# Reshaping a helical minibinder against an AbiEii/AbiGii family protein

The surface covered by this binder combined an exposed loop, a short strand and neighbouring helices, with hydrophobic side chains lying among charged ones. It belonged to a nucleotidyl transferase of the AbiEii/AbiGii toxin family from Actinomycetota, and the sequence used may represent just one domain. The 80-residue binder laid two helices across it.

Target sequence: MLLDSYANAAADRRSKQNMLRFHRIWIGDPMETLRTEMAPALLKSNCDWATTGAGASLLMVPYLTEVTRIDLYVDAELMSNPTRLSSLLGARIVEHGQVIEVRELPTVMSVNGPVVEGIQVALPIRVYADLLAAGGRWAEAAQHLREDLGDRTQA

Starting binder: MKEFIKKLYDLIVEFFEEFRFITRLFIKDWRERVKSGDPSEESREKFRKMFRFYLLIARELIIAFIRSFKKIIRKYFRRQ

Backbone model:
Amino acid sequence: MLLDSYANAAADRRSKQNMLRFHRIWIGDPMETLRTEMAPALLKSNCDWATTGAGASLLMVPYLTEVTRIDLYVDAELMSNPTRLSSLLGARIVEHGQVIEVRELPTVMSVNGPVVEGIQVALPIRVYADLLAAGGRWAEAAQHLREDLGDRTQA
Amino acid sequence: MKEFIKKLYDLIVEFFEEFRFITRLFIKDWRERVKSGDPSEESREKFRKMFRFYLLIARELIIAFIRSFKKIIRKYFRRQ
Repeated sequence: MLLDSYANAAADRRSKQNMLRFHRIWIGDPMETLRTEMAPALLKSNCDWATTGAGASLLMVPYLTEVTRIDLYVDAELMSNPTRLSSLLGARIVEHGQVIEVRELPTVMSVNGPVVEGIQVALPIRVYADLLAAGGRWAEAAQHLREDLGDRTQA
Repeated sequence: MKEFIKKLYDLIVEFFEEFRFITRLFIKDWRERVKSGDPSEESREKFRKMFRFYLLIARELIIAFIRSFKKIIRKYFRRQ
């Protein structure tokens, strides 16, 4: 695996991170709800945040056709206030059956990636690592991200 | 002032650590390409895509550094 050391470090970090789990009913689909409700609310909060995982991958390259879970990085302030997060996301805290997973941002720079369609995306190397760490079809998406993202720099 | 300087220092350290990781990954991919010795057009195209990927990743890291720096500046000026 060409990126094994970085991917392994990302997987280890994710396994040690606290995670908040939320459930909600989508307006249309997860990406539409993120674009029209959750991202604007998070932007107005004036706290650091970004999306990662499958949603971030779809925003950067059109490989995945369906996103079923939204993964977010937020700052420590938001992580310490689950009630505020619940309000911003329009979601309720759950222990299982979540469709939104929120983790504390790993580094300040990691949540300052590109902005796509009004949505803050994590650094592409972090999105790549998160997809690899998740395995399965997400790891396949990571391979397509690596192959296709470079082609977009030619535009 | 002391907190501002510490946050700036931490950002600079973070930048160089991430850049070092990206460089190490690129060098590893480069060595594997050299060892394979595969002259095919398919192999060359894969290498070109890999090179462009690392250029994009490096560009995004630099932009993220600038954005993070601006956020630190904005935070401390607003609190005055």

All structures and binding outcomes here came from a prediction model, and none was measured. Each mutant was built on the best design so far, called the parent, and compared with it. Residues numbered above 80 are the target's; lower numbers are the binder's unless stated otherwise.

## E18D/R52Q

E18D/R52Q rendered the binder less potent in the prediction. Glu18, on helix 1, had formed a salt bridge with Arg126 and a hydrogen bond with the target's Tyr6; the shorter aspartate only grazed Met109 and Leu123. On helix 2, glutamine gave up the salt bridge from Arg52 to Asp151 and its hydrogen bond to Gln154. Either loss could have mattered.

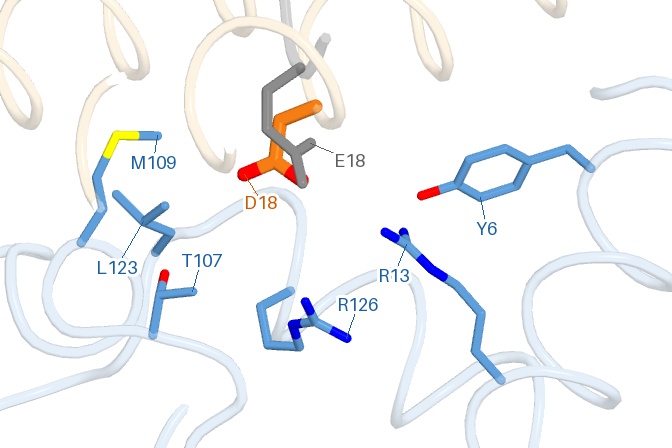
E18D with target Tyr6, Thr107, Met109, Leu123 and Arg126; the old side chain is gray, the new one orange and the target's residues blue. Here and below, any dashes link polar atoms that lie close in one sampled model; the description keeps to bonds found in a majority of the models.

## K49H/E60W

Per the model, binding moved downward after K49H/E60W. Histidine lost the faint contact that Lys49 had with Glu147 and Asp151. Trp60 reached beyond Pro124, the glutamate's partner, to Ile125 and Leu149, but the binder shifted and the Glu18–Arg126 and Asp29–Arg146 salt bridges broke. The added hydrophobic contact apparently did not compensate.

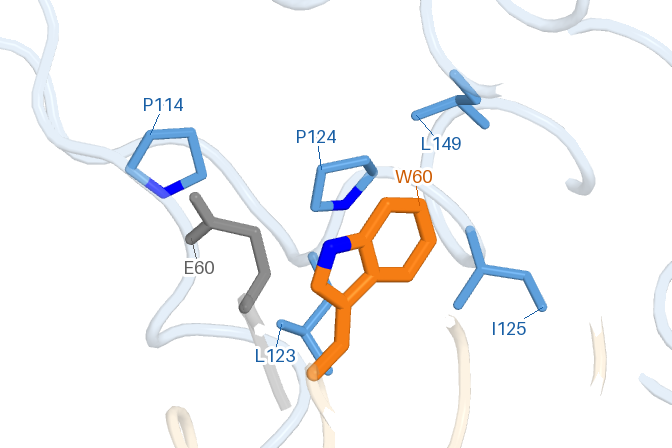
E60W with target Pro114, Leu123, Pro124, Ile125 and Leu149.

## L11A/L25F

L11A/L25F was worth a look because it impaired predicted binding. Both leucines sat on helix 1, Leu11 against Met109 and Leu25 against the target's Leu3 and Tyr6. The mutant could not be placed reliably, so a cavity left by alanine and crowding by phenylalanine remained only possibilities.

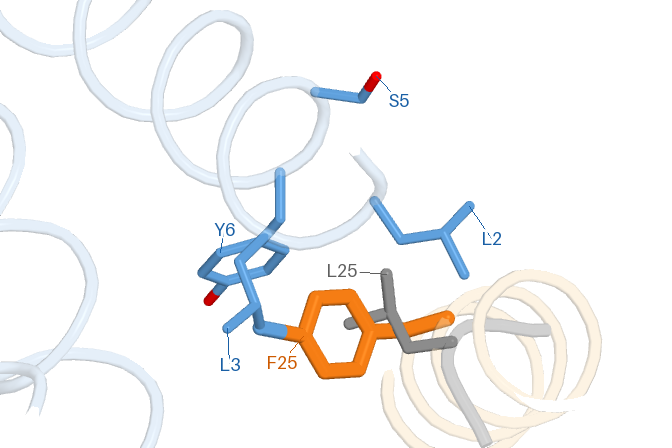
L25F with target Leu2, Leu3, Ser5 and Tyr6.

## A64P/R67M

For A64P/R67M, the computed verdict was a large loss. Ala64 had nestled against Asn112 and Leu123, while Arg67 hydrogen-bonded to the backbone of Asn112 and Gly113. No dependable pose emerged. Proline would be expected to distort helix 2, and methionine cannot donate those bonds.

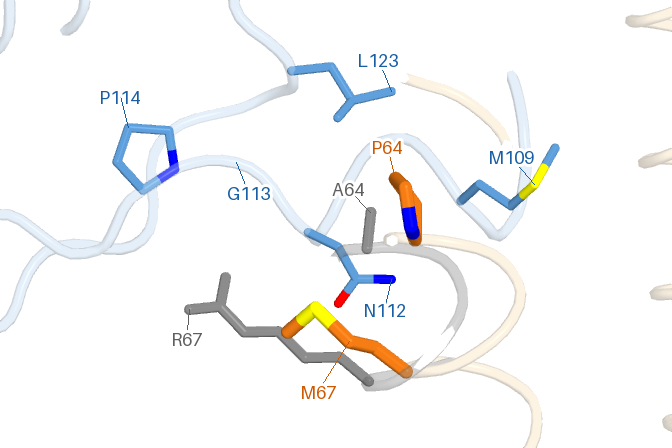
A64P and R67M with target Met109, Asn112, Gly113, Pro114 and Leu123.

## E14W/R52E

The predicted affinity of E14W/R52E trailed far behind the parent's. Glu14 had hydrogen-bonded to Thr107 and the Met109 backbone, and Arg52 had paired with Asp151. The placement was again uncertain, but tryptophan may have been too bulky for the loop, and Glu52 would have brought a negative charge toward an aspartate.

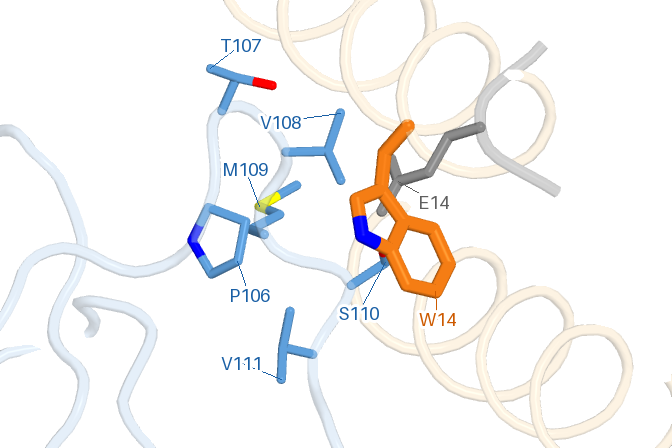
E14W with the target stretch from Pro106 to Val111.

## E14S/M50I

Against the target, E14S/M50I was predicted to perform far better than the parent. Ser14 kept the glutamate's hydrogen bonds and added one to the Val108 backbone. Ile50, on helix 2, rested against Arg146, which methionine had only brushed. Glu17 and Glu18 also gained contact with Thr107, while Phe21 left the target's Tyr6.

A small hydroxyl side chain may have let helix 1 settle closer to the loop, though neither replacement was tested alone. Both were carried forward in the new parent.

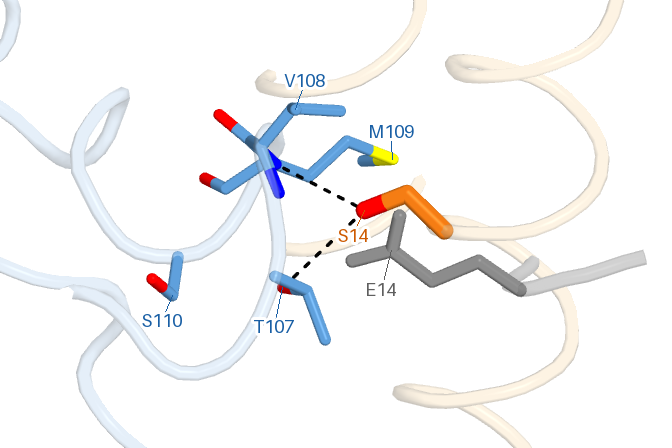
E14S with target Thr107, Val108, Met109 and Ser110.

## E18D/F47I

E18D/F47I made the binder much less potent in the model. In this parent, Glu18 bonded to Thr107, lay against Leu123 and paired with Arg126; aspartate merely skimmed them. The binder moved, and Ser14 lost its bonds to the loop backbone. Position 47 made no lasting target contact as either residue, so any effect there was probably indirect.

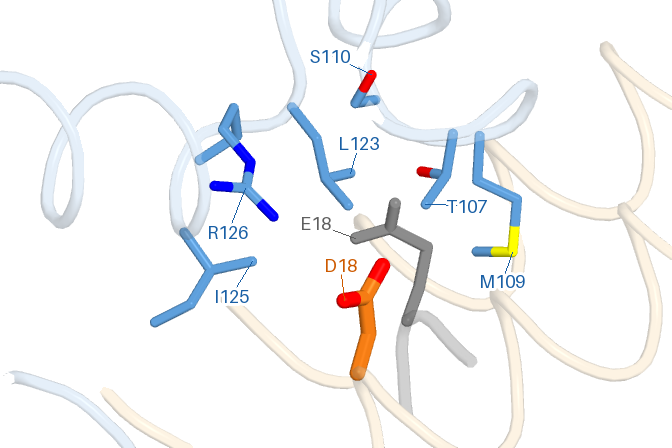
E18D with target Thr107, Met109, Ser110, Leu123, Ile125 and Arg126.

## D10Y/F21W

Modelled binding fell sharply after D10Y/F21W. Asp10 had only just reached Val108, whereas Phe21 lay against Ile125, Arg126 and Ala129. Both helix 1 replacements added bulk, and tryptophan may have overfilled that patch, but there was no trustworthy pose in which to check.

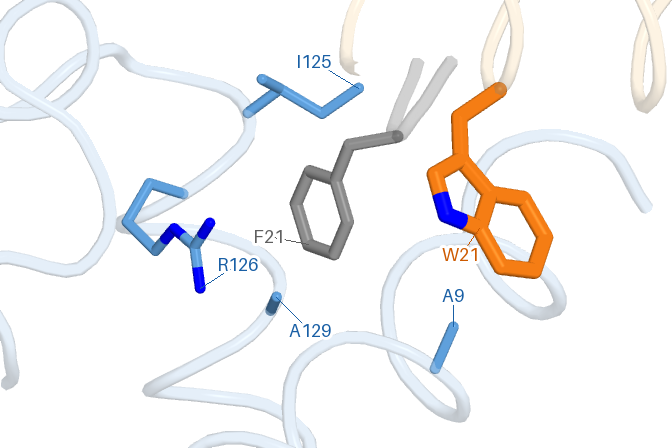
F21W with target Ala9, Ile125, Arg126 and Ala129.

## D29N/R52K

D29N/R52K merited a look because it severely impaired predicted binding. Asp29 had engaged Tyr128 and Arg146; neutral asparagine bonded to the target's Ser5 instead. Lys52 kept its charge but lost the arginine's hydrogen bond to the Gly150 backbone, and scarcely reached Thr153. The pose changed and Leu11 left Met109, suggesting that one or both original residues had helped position the whole binder.

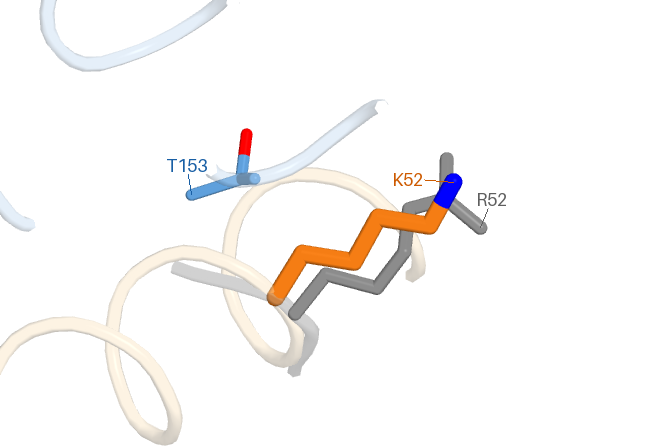
R52K with target Thr153, the old binder laid onto the new pose.

## E18D/S68M

The model's verdict on E18D/S68M was a heavy loss. Asp18 retained the Arg126 salt bridge but let go of Thr107 and Leu123. Met68, on helix 2, traded the serine's hydrogen bond to Asn112 for packing against Val108, Met109 and Asn112. Ser14 lost its backbone bonds, perhaps because the larger side chain intruded on the same loop.

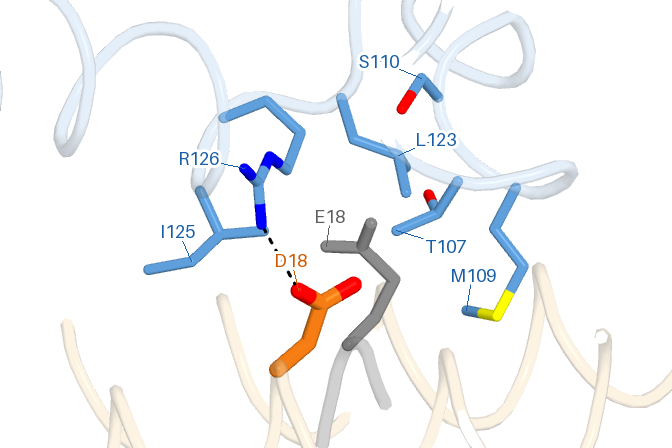
E18D with target Thr107, Met109, Ser110, Leu123, Ile125 and Arg126.

## E18D/K49S

The affinity computed for E18D/K49S fell well short of the parent's. Asp18 held Thr107 and touched Met109 but lost Arg126, while Ser49 abandoned the salt bridge that lysine made with Asp151 in this parent. With a charge pair gone from each helix, the binder shifted, and Phe21 moved toward the target's N-terminal segment.

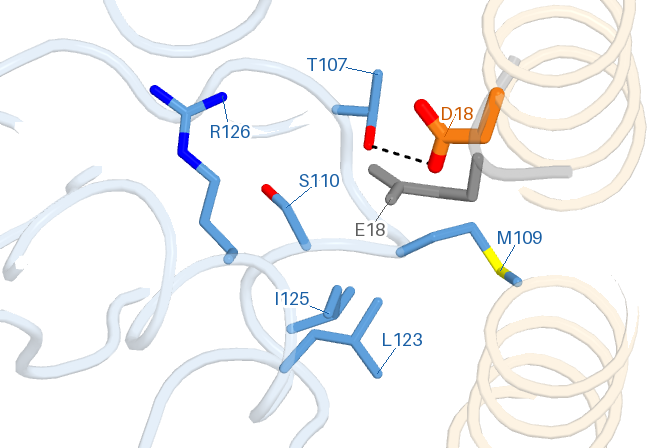
E18D with target Thr107, Met109, Ser110, Leu123, Ile125 and Arg126.

## E18K/L56M

E18K/L56M performed far worse than the parent in the prediction. Lys18 kept only the Leu123 contact, and its positive charge was presumably ill-suited to the neighbourhood of Arg126. Met56 touched Pro124 and Leu149 where leucine had touched Thr153. Ser14 also lost its bonds to Thr107 and Val108.

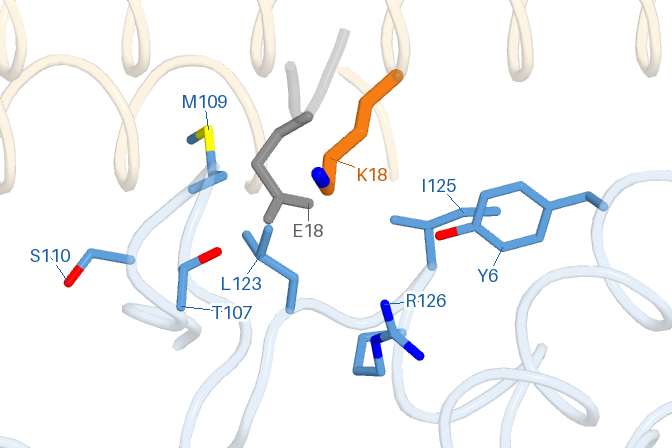
E18K with target Tyr6, Thr107, Met109, Leu123, Ile125 and Arg126.

## F21L/S40K

F21L/S40K rendered the binder more potent in the prediction. Leu21 covered the same Ile125, Arg126 and Ala129 as phenylalanine, while Glu18 gained packing against Arg126 and Leu25 against Tyr128 and Ala129. The smaller side chain may have let its neighbours approach more closely. Position 40 stayed clear of the target, although an indirect contribution from lysine could not be excluded. This mutant became the parent.

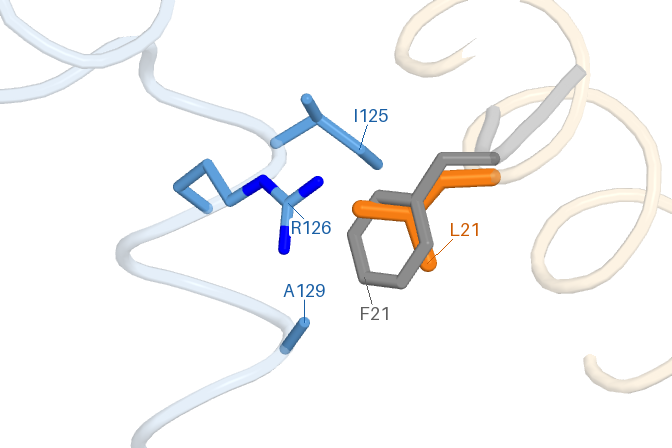
F21L with target Ile125, Arg126 and Ala129.

## E18D/S68M

Per the model, binding moved downward when E18D/S68M was made in this parent. Asp18 preserved both the Thr107 bond and the Arg126 salt bridge, losing only its packing against the arginine. Met68 again exchanged the Asn112 hydrogen bond for loop packing, and Glu60, Ala64 and Arg67 all lost contacts. Loosening along helix 2 may therefore have contributed.

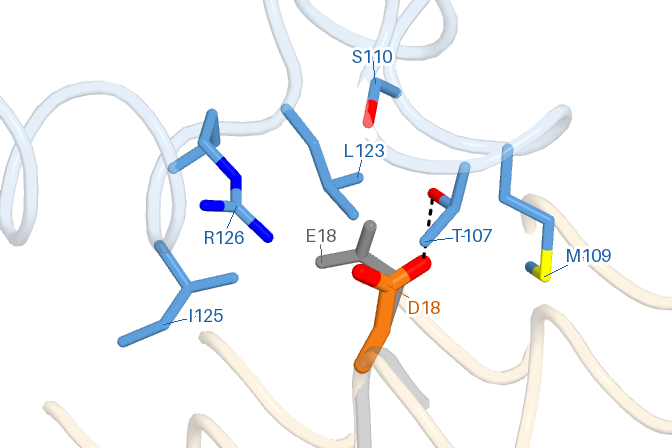
E18D with target Thr107, Met109, Ser110, Leu123, Ile125 and Arg126.

## D10E/S43L

D10E/S43L deserved a look because it greatly impaired modelled binding. Glu10 made fuller contact with Val108 than aspartate had, and position 43 on helix 2 remained off the interface. Ile50 lost Arg146, Asp29 lost its packing against Tyr128, and Arg33 came near the like-charged Arg146. These small changes did not readily explain so large a drop.

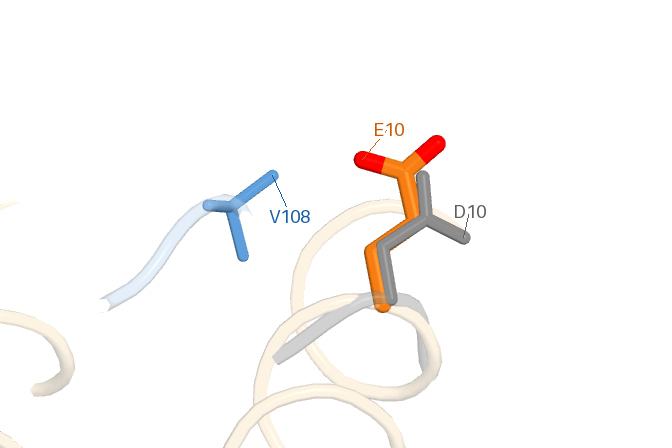
D10E with target Val108.

## L11G/I22L

The computed verdict on L11G/I22L was a large loss. Gly11 hardly touched Met109, against which leucine had rested, whereas Leu22 kept the isoleucine's contact with Ile125. Glycine seemed the likelier cause, since it removes a hydrophobic side chain and tends to destabilize helices, but it was not tested alone.

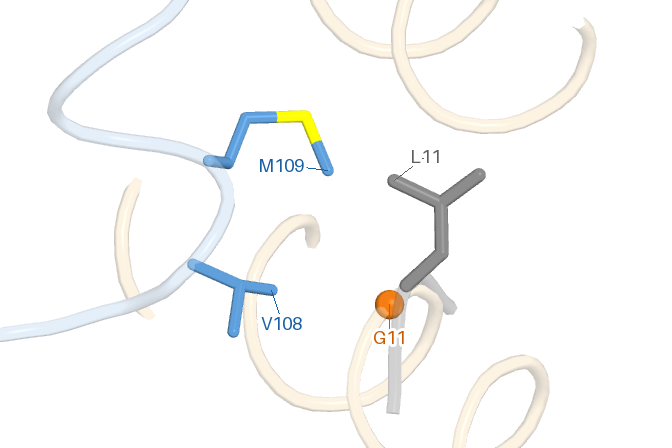
L11G with target Val108 and Met109.

## F53M/L56F

The predicted affinity of F53M/L56F lagged far behind the parent's. Phe53 had lain against Tyr128, Arg146 and Leu149; methionine instead met the target's Leu2 and Thr153. Phe56 kept the leucine's Leu149 contact and added Arg152 and Thr153. The binder shifted and Ser14 lost Thr107 and Met109, suggesting that a ring one helical turn away was no substitute for Phe53.

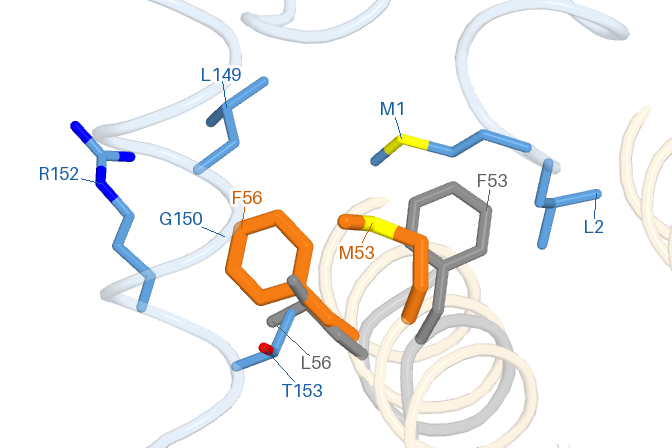
F53M and L56F with target Leu2, Leu149, Arg152 and Thr153, the old binder laid onto the new pose.

## R59D/L61I

Against the target, R59D/L61I was predicted to perform far worse than the parent. Ile61 touched Leu123 rather than the leucine's partner, Met109, and Asp29 lost its packing against Tyr128. Position 59 had no persistent target contact before or after. The contacts explained the size of the loss only poorly; charge reversal or β-branching might have disturbed helix 2 itself.

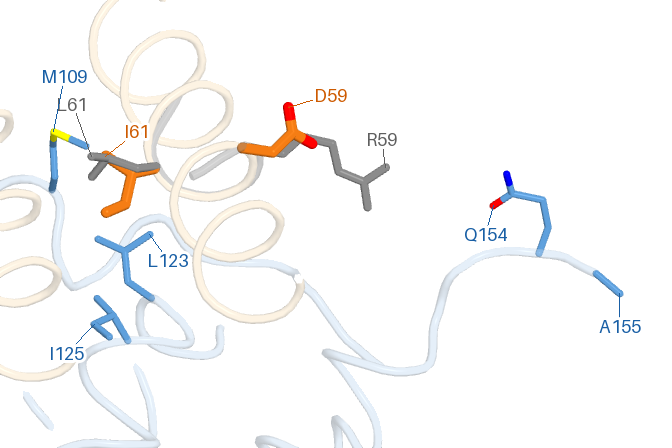
L61I and R59D with target Met109, Leu123, Ile125, Gln154 and Ala155.

## The final design

The best design carried E14S/F21L/S40K/M50I. It was predicted to bind far better than the starting binder, and its interface was modelled with confidence.

Final binder: MKEFIKKLYDLIVSFFEEFRLITRLFIKDWRERVKSGDPKEESREKFRKIFRFYLLIARELIIAFIRSFKKIIRKYFRRQ

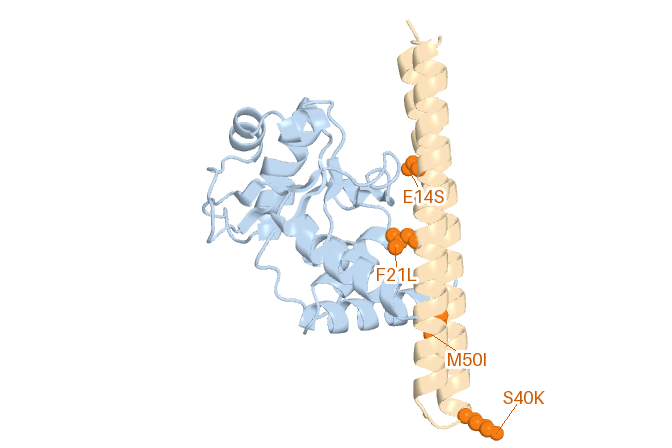
The final complex, with the target pale blue, the binder pale orange and the side chains that differ from the start as orange spheres.

## What this target wants from a binder

The predictions favored hydrophobic cover for Met109, supplied by Leu11, Phe15, Leu61 and Phe65, with a small hydrogen-bonding serine at 14 beside the loop. Ile125 and its neighbours were served by aliphatic Leu21, Ile22, Leu25 and Ile57. Further along, Phe53 lay against Tyr128, Arg146 and Leu149, flanked by Ile50 and Leu56.

The favored polar arrangement paired Glu18 with Thr107 and Arg126, Asp29 with Tyr128 and Arg146, and Lys49 with Asp151. Arg52 stayed beside Gly150, while Arg67, Ser68 and Lys71 hydrogen-bonded around Asn112. Every mutant that changed Glu18 or Arg52 was predicted to bind worse.

The predictions argued against tryptophan at 14, 21 or 60, methionine at 68, a smaller residue at 11 and proline within helix 2. Because replacements always came in pairs, these preferences were inferences rather than isolated effects. Overall, the model favored compact side chains that fitted closely and left the charge pairs intact.